# Side-chain swaps in a minibinder against a Shewanella chaperone

The target was a type III secretion system chaperone from Shewanella.

Target sequence: MYKDDFIAQLRLELGNPALAFNSDNVCRLVIDNQLVIDLEWLDDDALYMYSDIGHSQLLSKEQLTLLLEANAFGQGTGKACIAINNQHVTLQQLLSNEALNIANFTGELELLIAHALQWQNHLLTRSNINSNETVT

Starting binder sequence: PSVVERRVYEYAAELEEIFGAPVTVERKDGNYRLTIALPDENLLIVVRPPEDPDGPLPPAIYPPGDESDYQYVNRR

In silico complex, binder last:
């Protein structure tokens, strides 16, 4: 699938006619004002999907260990993996060009969104930033 | 200020303490945007106001980079 064909189909599928890859081949999606998913078109016509789910300064060593355990055989990440890059905790998934049709992409995107939201809620809801805001 | 807005500013003060860096708060597109001025990046945390003013304030971390490239999608 060509990059321009993919993005044209994505505009229709997501209902946003302005969707585009920028000069770095990234399409940055803000989903429901809750989550950002980056779509990066690679040189071999594969698609890299990734999202920030945390930051190492916000997380305990126990939470970081849990994230590594979640990678074990995909039990907490599905087809994605969790990594740390420059202190950002990311959930990442590669789709080969052979897997790029709009129906398969849509299914994989929905699964990535679900995992990313689940991890954000799990990690951030238990942080002292959220839990100490209100005393009732 | 509203209960939610006061809670967001308290959140920003906690973030300043955690990161040891200045945090600015901006209301935009119905959300609160907390920018943490780190030496190597501006870390953006977005708080969606809860329907219940006393409910949790779950933050979302937006990736580093040019937020002018953000493209909004609403699922149903």
């Amino acid at each position: 699938m060509y990059k321009d064909d993919f993005i044209a189909q994505l505009r229709l599928e997501l209902g946003n006619p302005a969707l585009a890859f920028n000069s770095d081949n990234v399409c940055r999606l803000v989903i429901d004002n809750q989550l950002v998913i980056d779509l990066e078109w690679l040189d071999d016509d594969a698609l890299y999907m990734y999202s920030d789910i945390g930051h190492s300064q916000l997380l305990s060593k126990e939470q970081l260990t849990l994230l590594l355990e979640a990678n074990a055989f995909g039990q907490g990440t599905g087809k994605a993996c969790i990594a740390i890059n420059n202190q950002h905790v990311t959930l990442q998934q590669l789709l080969s060009n052979e897997a790029l049709n709009i129906a398969n992409f849509t299914g994989e995107l929905e699964l990535l969104i679900a995992h990313a939201l689940q991890w954000q809620n799990h990690l951030l809801t238990r942080s002292n930033i959220n839990s100490n805001e209100t005393v009732t | 200020p509203s209960v939610v807005e006061r809670r967001v500013y308290e959140y920003a003060a906690e973030l300043e303490e955690i990161f040891g860096a200045p945090v600015t708060v901006e209301r935009k597109d119905g959300n609160y945007r907390l920018t943490i001025a780190l030496p190597d990046e501006n870390l953006l945390i977005v708080v969606r106001p809860p329907e219940d003013p006393d409910g949790p304030l779950p933050p979302a971390i937006y990736p580093p980079g040019d937020e002018s490239d953000y493209q909004y999608v609403n699922r149903r």

All structures and binding outcomes were computed from modelled complexes, not measured.

## Glu41Leu and Tyr72Met

Of the starting design and the Glu41Leu/Tyr72Met mutant, the better predicted binder was by far the starting design, which remained the running best. Binder Glu41, on strand 3, had packed against and hydrogen-bonded to target His88. Binder Tyr72, on strand 4, had rested on target Val30, its backbone bonding to target Asn16. The mutant could not be placed reliably. Losing either the carboxylate or the ring may have been costly.

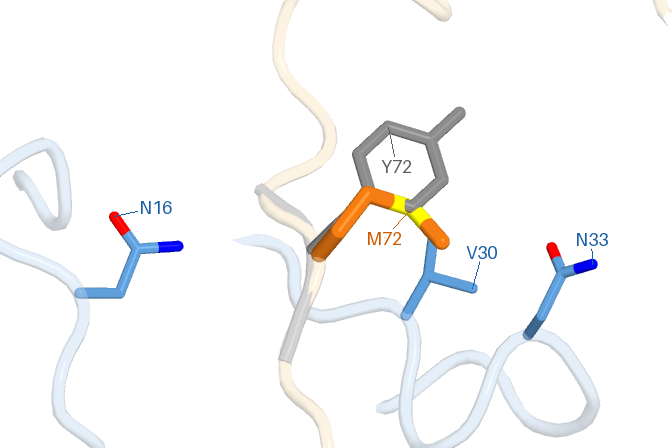
Tyr72Met, with the old side chain gray, the new one orange, and target Asn16, Val30 and Asn33 blue. Only one of the repeated predictions is pictured each time, with dashes for its possible hydrogen bonds; only those that persist from model to model count as bonds in the text.

## Tyr11Phe and Ala60Gly

For the Tyr11Phe/Ala60Gly mutant, binding was expected to be weaker than the running best's. Binder Tyr11, in helix 1, had leaned on target Ile129, while the binder's loop residue Ala60 had grazed target Gln34 and Gln120. No dependable complex emerged to show whether the missing hydroxyl or glycine's flexibility mattered. Both swaps were dropped.

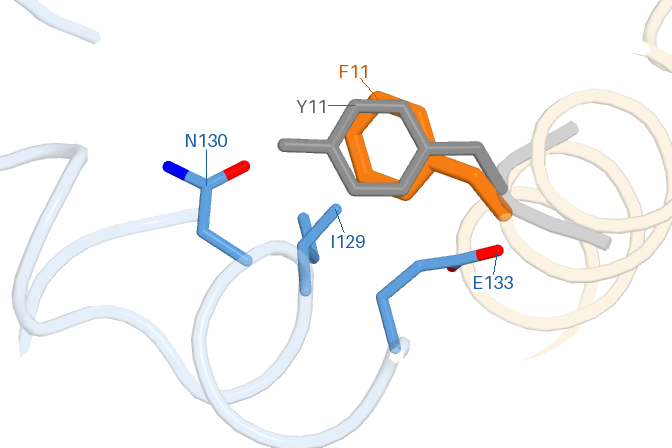
Tyr11Phe, overlaid on the earlier pose, near target Ile129, Asn130 and Glu133.

## Asp54Leu

Judged against the running best, the Asp54Leu mutant's predicted hold was far looser, and it was discarded. Binder Asp54 lay in a loop without lasting target contacts, and the mutant's placement was uncertain, so contacts did not explain the loss. Aspartate often stabilizes turns and may have done so here.

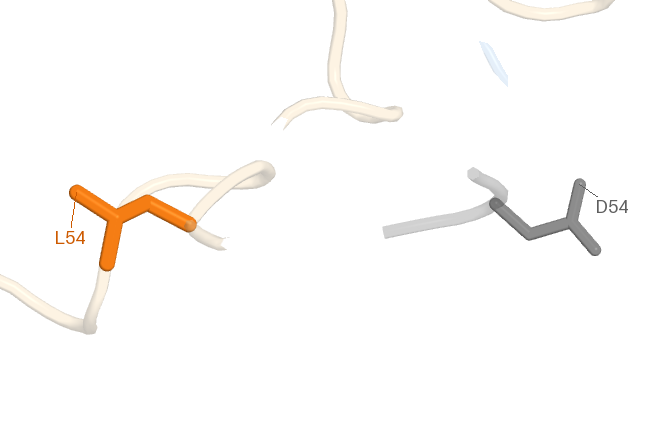
Asp54Leu, overlaid on the earlier pose, with no target residue close enough to draw.

## Ile61Asn

Between the running best and the Ile61Asn mutant, the running best was predicted to bind much better and was retained. The binder's loop residue Ile61 had packed against target Asp52 and Gly54, whereas the mutant found no convincing binding position. Glycine leaves the target's backbone exposed, and a branched hydrocarbon probably covered that surface better than a polar amide could.

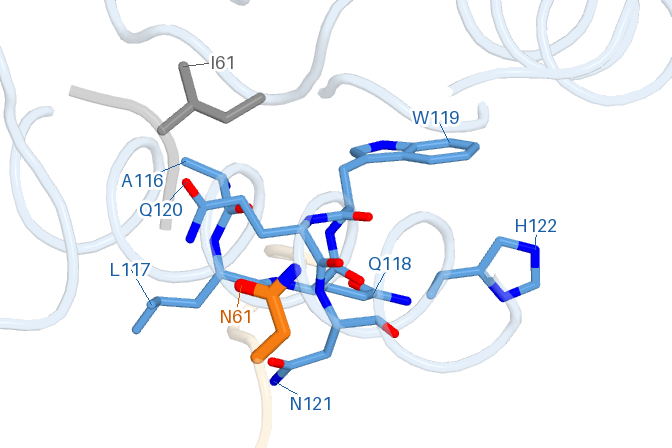
Ile61Asn, overlaid on the earlier pose, with target residues Ala116 through His122.

## Arg75Leu

For the Arg75Leu mutant, binding was expected to be stronger than the running best's. Arg75, in the binder's terminal loop, had touched target Ile31, Asp32 and Ile113 and formed salt bridges with target Asp32 and Glu110. Leucine kept only the Ile31 packing and a backbone hydrogen bond to Asp32. Elsewhere, binder Tyr11 gained a hydrogen bond to target Leu124's backbone, and binder Gln71 lost one to target Leu19's.

Exposed salt bridges often barely repay the cost of displacing water and ordering a long side chain, which may explain why leucine sufficed. The swap was carried forward.

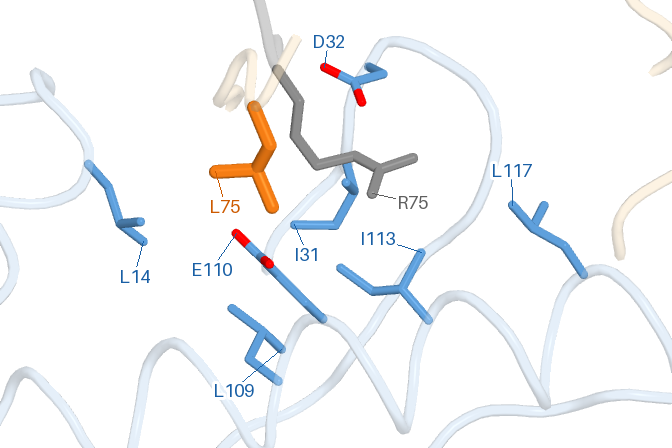
Arg75Leu among target residues including Ile31, Asp32, Glu110 and Ile113.

## Tyr11Lys

Compared with the running best, the Tyr11Lys mutant had a looser predicted hold. Binder Tyr11's hydrogen bond to target Leu124 disappeared, and lysine only brushed target Asn128. A new hydrogen bond from binder Arg48 to target Gln34 apparently did not compensate. Tyrosine stayed, its rigid ring perhaps better at positioning a donor against the target's backbone.

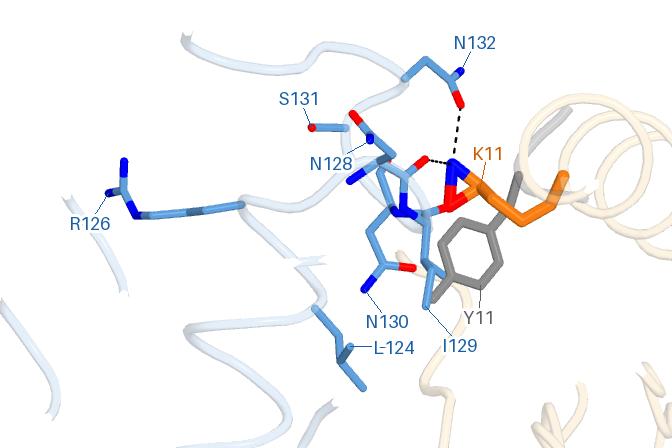
Tyr11Lys near target Leu124, Arg126, Asn128 and Ile129.

## Glu10Lys and Glu14Asp

Of the running best and the Glu10Lys/Glu14Asp mutant, the better predicted binder was the running best. In binder helix 1, position 10 made no persistent contact with either side chain, while shortening Glu14 removed its packing against target Arg126. Reduced reach or the charge reversal could have been responsible, and neither swap was kept.

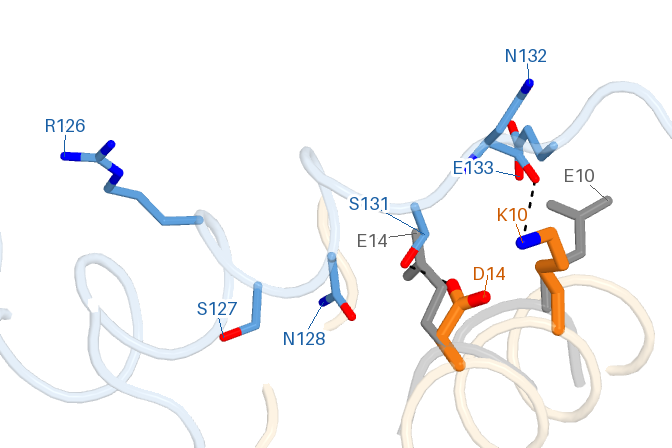
Glu14Asp and Glu10Lys with target residues including Arg126, Asn128 and Glu133.

## Ala60Ser and Tyr70Trp

For the Ala60Ser/Tyr70Trp mutant, binding was expected to be on par with the running best's. Binder Ser60 hydrogen-bonded to target Gln120 and the backbone of target Gln34. Tryptophan at binder loop position 70 covered target Arg28 and Val30, as tyrosine had.

Binder Arg7, Glu14 and Arg48 gained polar links to target Asn128, Arg126 and Gln34, respectively, while binder Tyr11 lost its bond to target Leu124. The added contacts brought no net benefit, and the running best stood.

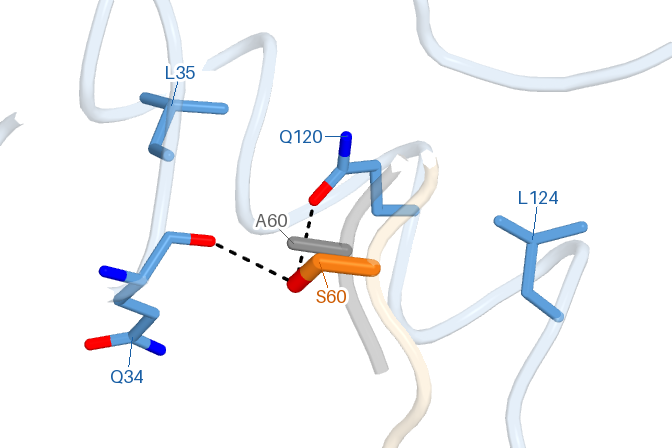
Ala60Ser beside target Gln34, Leu35, Gln120 and Leu124.

## Phe19Ile

Judged against the running best, the Phe19Ile mutant's predicted hold was firmer, and the swap was adopted. Phe19, in binder helix 1, had spanned target His55, Gln57 and Leu58, but isoleucine touched only Leu58. That target leucine also gained binder Leu43 as a partner and lost binder Ile18. The smaller side chain may have let the neighbouring aliphatic groups fit together more comfortably.

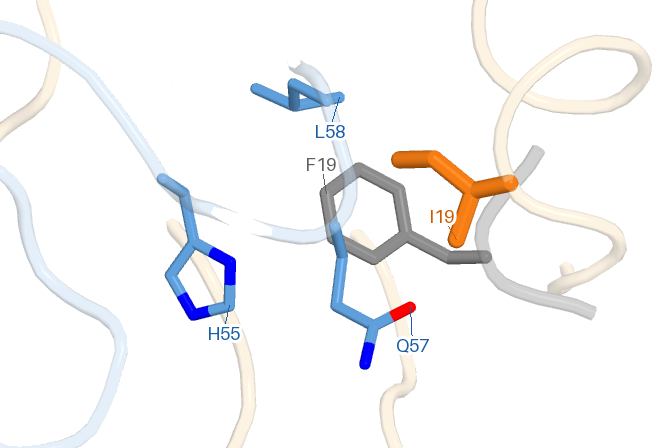
Phe19Ile beside target His55, Gln57 and Leu58.

## Pro59Lys and Ile61Val

Of the running best and the Pro59Lys/Ile61Val mutant, neither was predicted to bind better. In the binder's loop, Lys59 kept proline's contact with target Leu124 but not Thr125. Binder Val61 preserved packing against target Asp52, Gly54 and Leu124, though its backbone no longer bonded to target Gln120.

Gains elsewhere, including binder Leu38 against target His55, may have offset the losses. Valine seemed to supply the nonpolar surface that asparagine had lacked, but neither swap was retained.

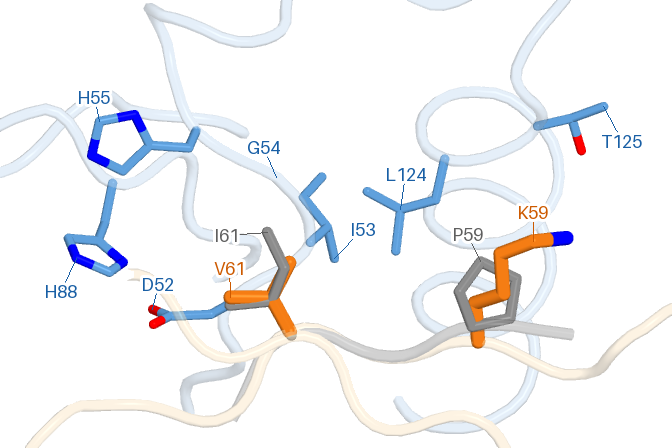
Ile61Val and Pro59Lys with target residues including Asp52, Gly54, Leu124 and Thr125.

## Glu41Ala

For the Glu41Ala mutant, binding was expected to be far weaker than the running best's. Binder Glu41 had been hydrogen-bonding to target His55 and His88, and alanine reached neither. Binder Ile61 also lost its backbone bond to target Gln120. This lone swap isolated position 41, suggesting that the histidines needed a hydrogen-bond acceptor with glutamate's reach. Glutamate stayed.

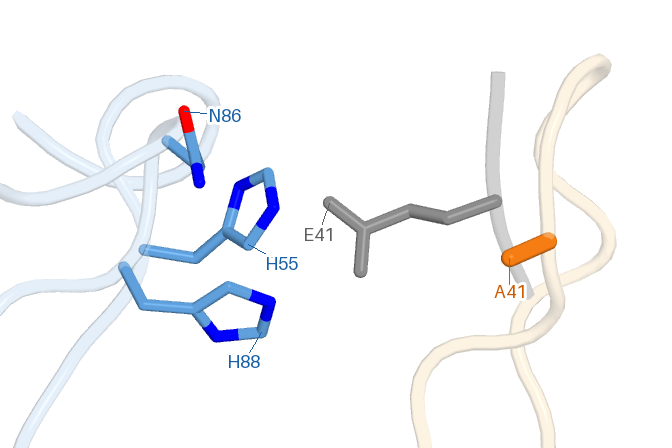
Glu41Ala near target His55, Asn86 and His88.

## Pro58Arg and Gln71Met

Against the running best, the Pro58Arg/Gln71Met mutant's modelled hold was firmer, and both swaps were carried forward. Binder loop position 58 only skimmed target Gln34 before and after. On binder strand 4, Met71 gave up glutamine's hydrogen bond to target Ala20's backbone but kept the packing against target Leu19 and backbone pairing with target Arg28 and Val30.

Methionine plausibly suited the leucine better, although neither swap could be credited alone. Binder Asn31 and Arg48 also gained hydrogen bonds to target Asn33 and Gln34, respectively.

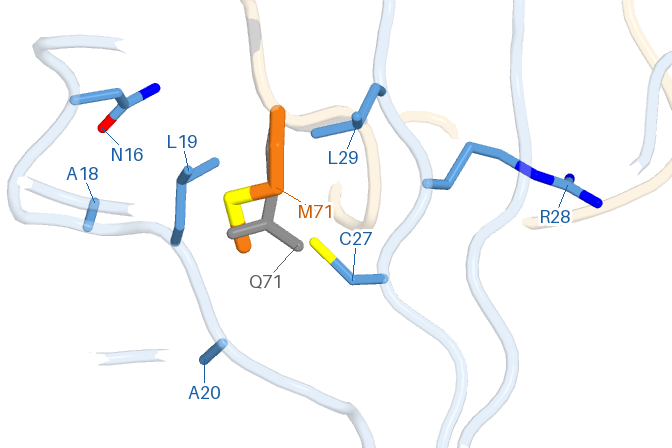
Gln71Met among target residues including Leu19, Ala20 and Arg28.

## Glu41Met and Leu75Ala

Between the running best and the Glu41Met/Leu75Ala mutant, the running best was by far the better predicted binder and was kept. The mutant gave no trustworthy complex. Methionine lacked the carboxylate that had engaged target His55 and His88, and alanine lacked the bulk that had met target Ile31. The result echoed the earlier losses of binder Glu41, though Leu75Ala may have contributed.

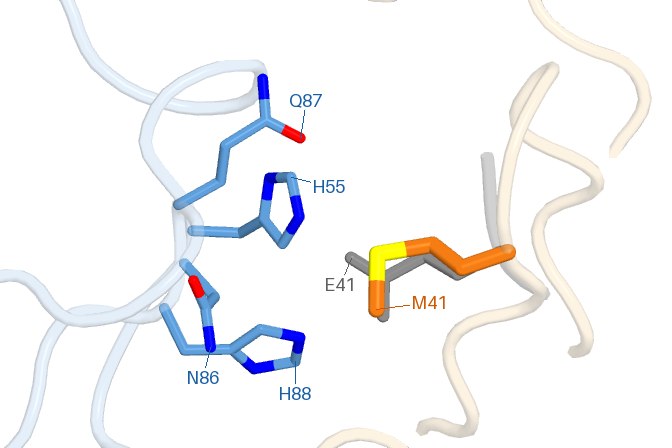
Glu41Met, overlaid on the earlier pose, near target His55, Asn86, Gln87 and His88.

## Ile19Phe

For the Ile19Phe mutant, binding was expected to be weaker than the running best's. The restored ring again spanned target His55, Gln57 and Leu58, but binder Leu38 lost contact with the first two, and binder Asn31 lost its bond to target Asn33's backbone. Phenylalanine seemed to gain contacts at its neighbours' expense, and isoleucine remained.

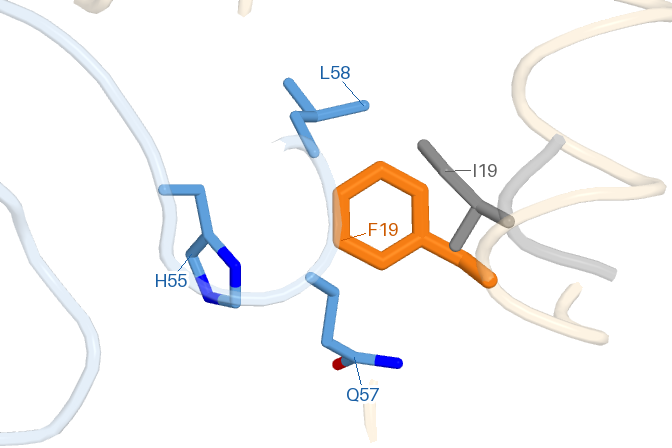
Ile19Phe beside target His55, Gln57 and Leu58.

## Val47Ile

Judged against the running best, the Val47Ile mutant's predicted hold was neither firmer nor looser. Neither side chain at this site on binder strand 3 engaged the target consistently. Binder Tyr11 and Ile18 picked up target Ile129 and Asn130, respectively, while binder Asn31 lost its bond to target Asn33's backbone. The extra carbon appeared tolerated but was not carried forward.

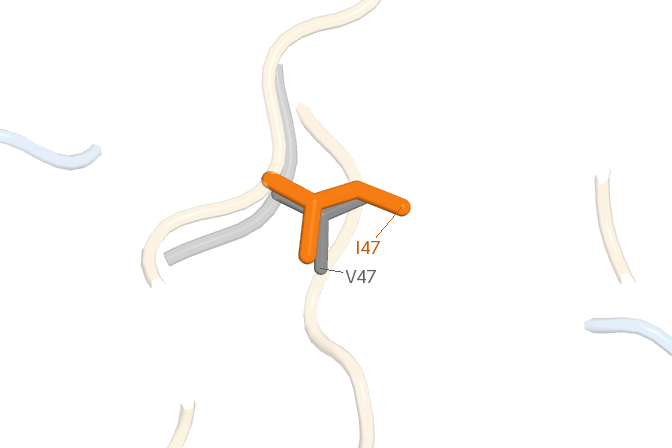
Val47Ile, with no target residue close enough to draw.

## Ala60Ser and Arg76Asn

Of the running best and the Ala60Ser/Arg76Asn mutant, the better predicted binder was the mutant, so both swaps were kept. Where alanine had made only glancing contact, binder Ser60 packed against target Gln34 and hydrogen-bonded to its backbone and to target Gln120. The binder's terminal Asn76 retained the backbone bond to target Asp32 and added a side-chain bond. Binder Tyr62 also bonded to target Gln34's backbone, while binder Leu38, Leu43 and Ile61 shed some contacts.

Serine had brought no gain alongside Tyr70Trp, so the benefit could have come from Asn76, from serine without tryptophan, or from the combination.

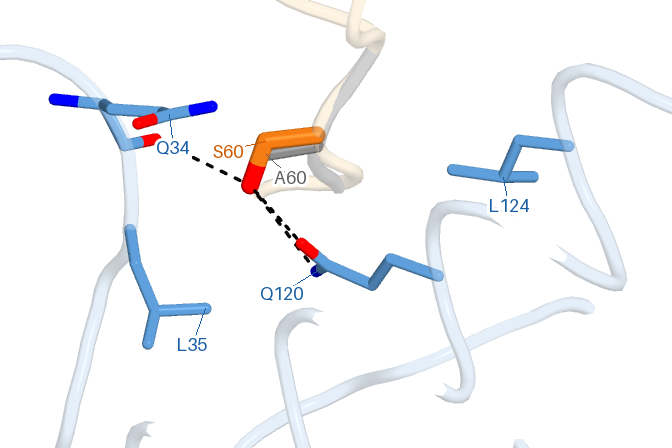
Ala60Ser with target Gln34, Leu35, Gln120 and Leu124.

## The resulting design

The overall best carried Phe19Ile, Pro58Arg, Ala60Ser, Gln71Met, Arg75Leu and Arg76Asn, and was predicted to bind far better than the starting design, through a confidently modelled interface.

Final binder sequence: PSVVERRVYEYAAELEEIIGAPVTVERKDGNYRLTIALPDENLLIVVRPPEDPDGPLRPSIYPPGDESDYMYVNLN

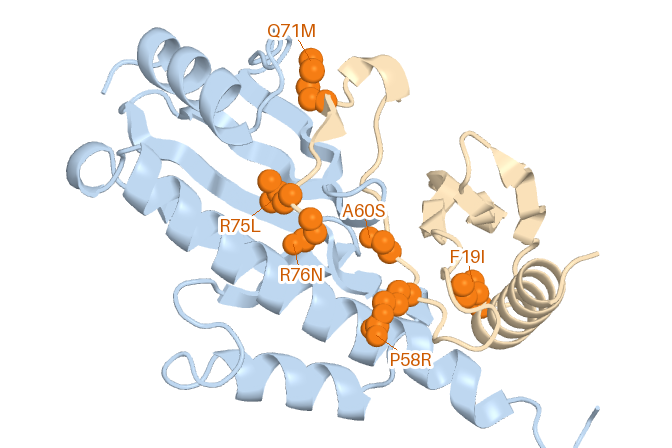
The final complex, with the target pale blue, the binder pale orange and side chains differing from the start as orange spheres.

## What the predictions favored

The modelled interface rested on backbone pairing of binder Met71 and Val73 with the target's Arg28 to Asp32 stretch. Binder Tyr62, Pro63, Tyr70 and Tyr72 laid rings over the surface formed by target Arg28, Val30 and Val36.

The clearest side-chain preferences were for glutamate at binder position 41, facing target His55 and His88, and a branched nonpolar residue at binder position 61, over target Gly54. The predictions also favored binder Ile19 against target Leu58, binder Leu75 against target Ile31, and binder Tyr11 near target Leu124. Support for a small hydroxyl at binder position 60, methionine at 71 and an amide at 76 was less direct, since each arrived with another swap.

In the binder, the predictions disfavored nonpolar replacements for Glu41, asparagine at 61, phenylalanine at 19, lysine at 11, and leucine in place of Asp54, even though that aspartate had no steady partner on the target. Overall, they favored side chains that fitted their surroundings over those that simply touched more of the target.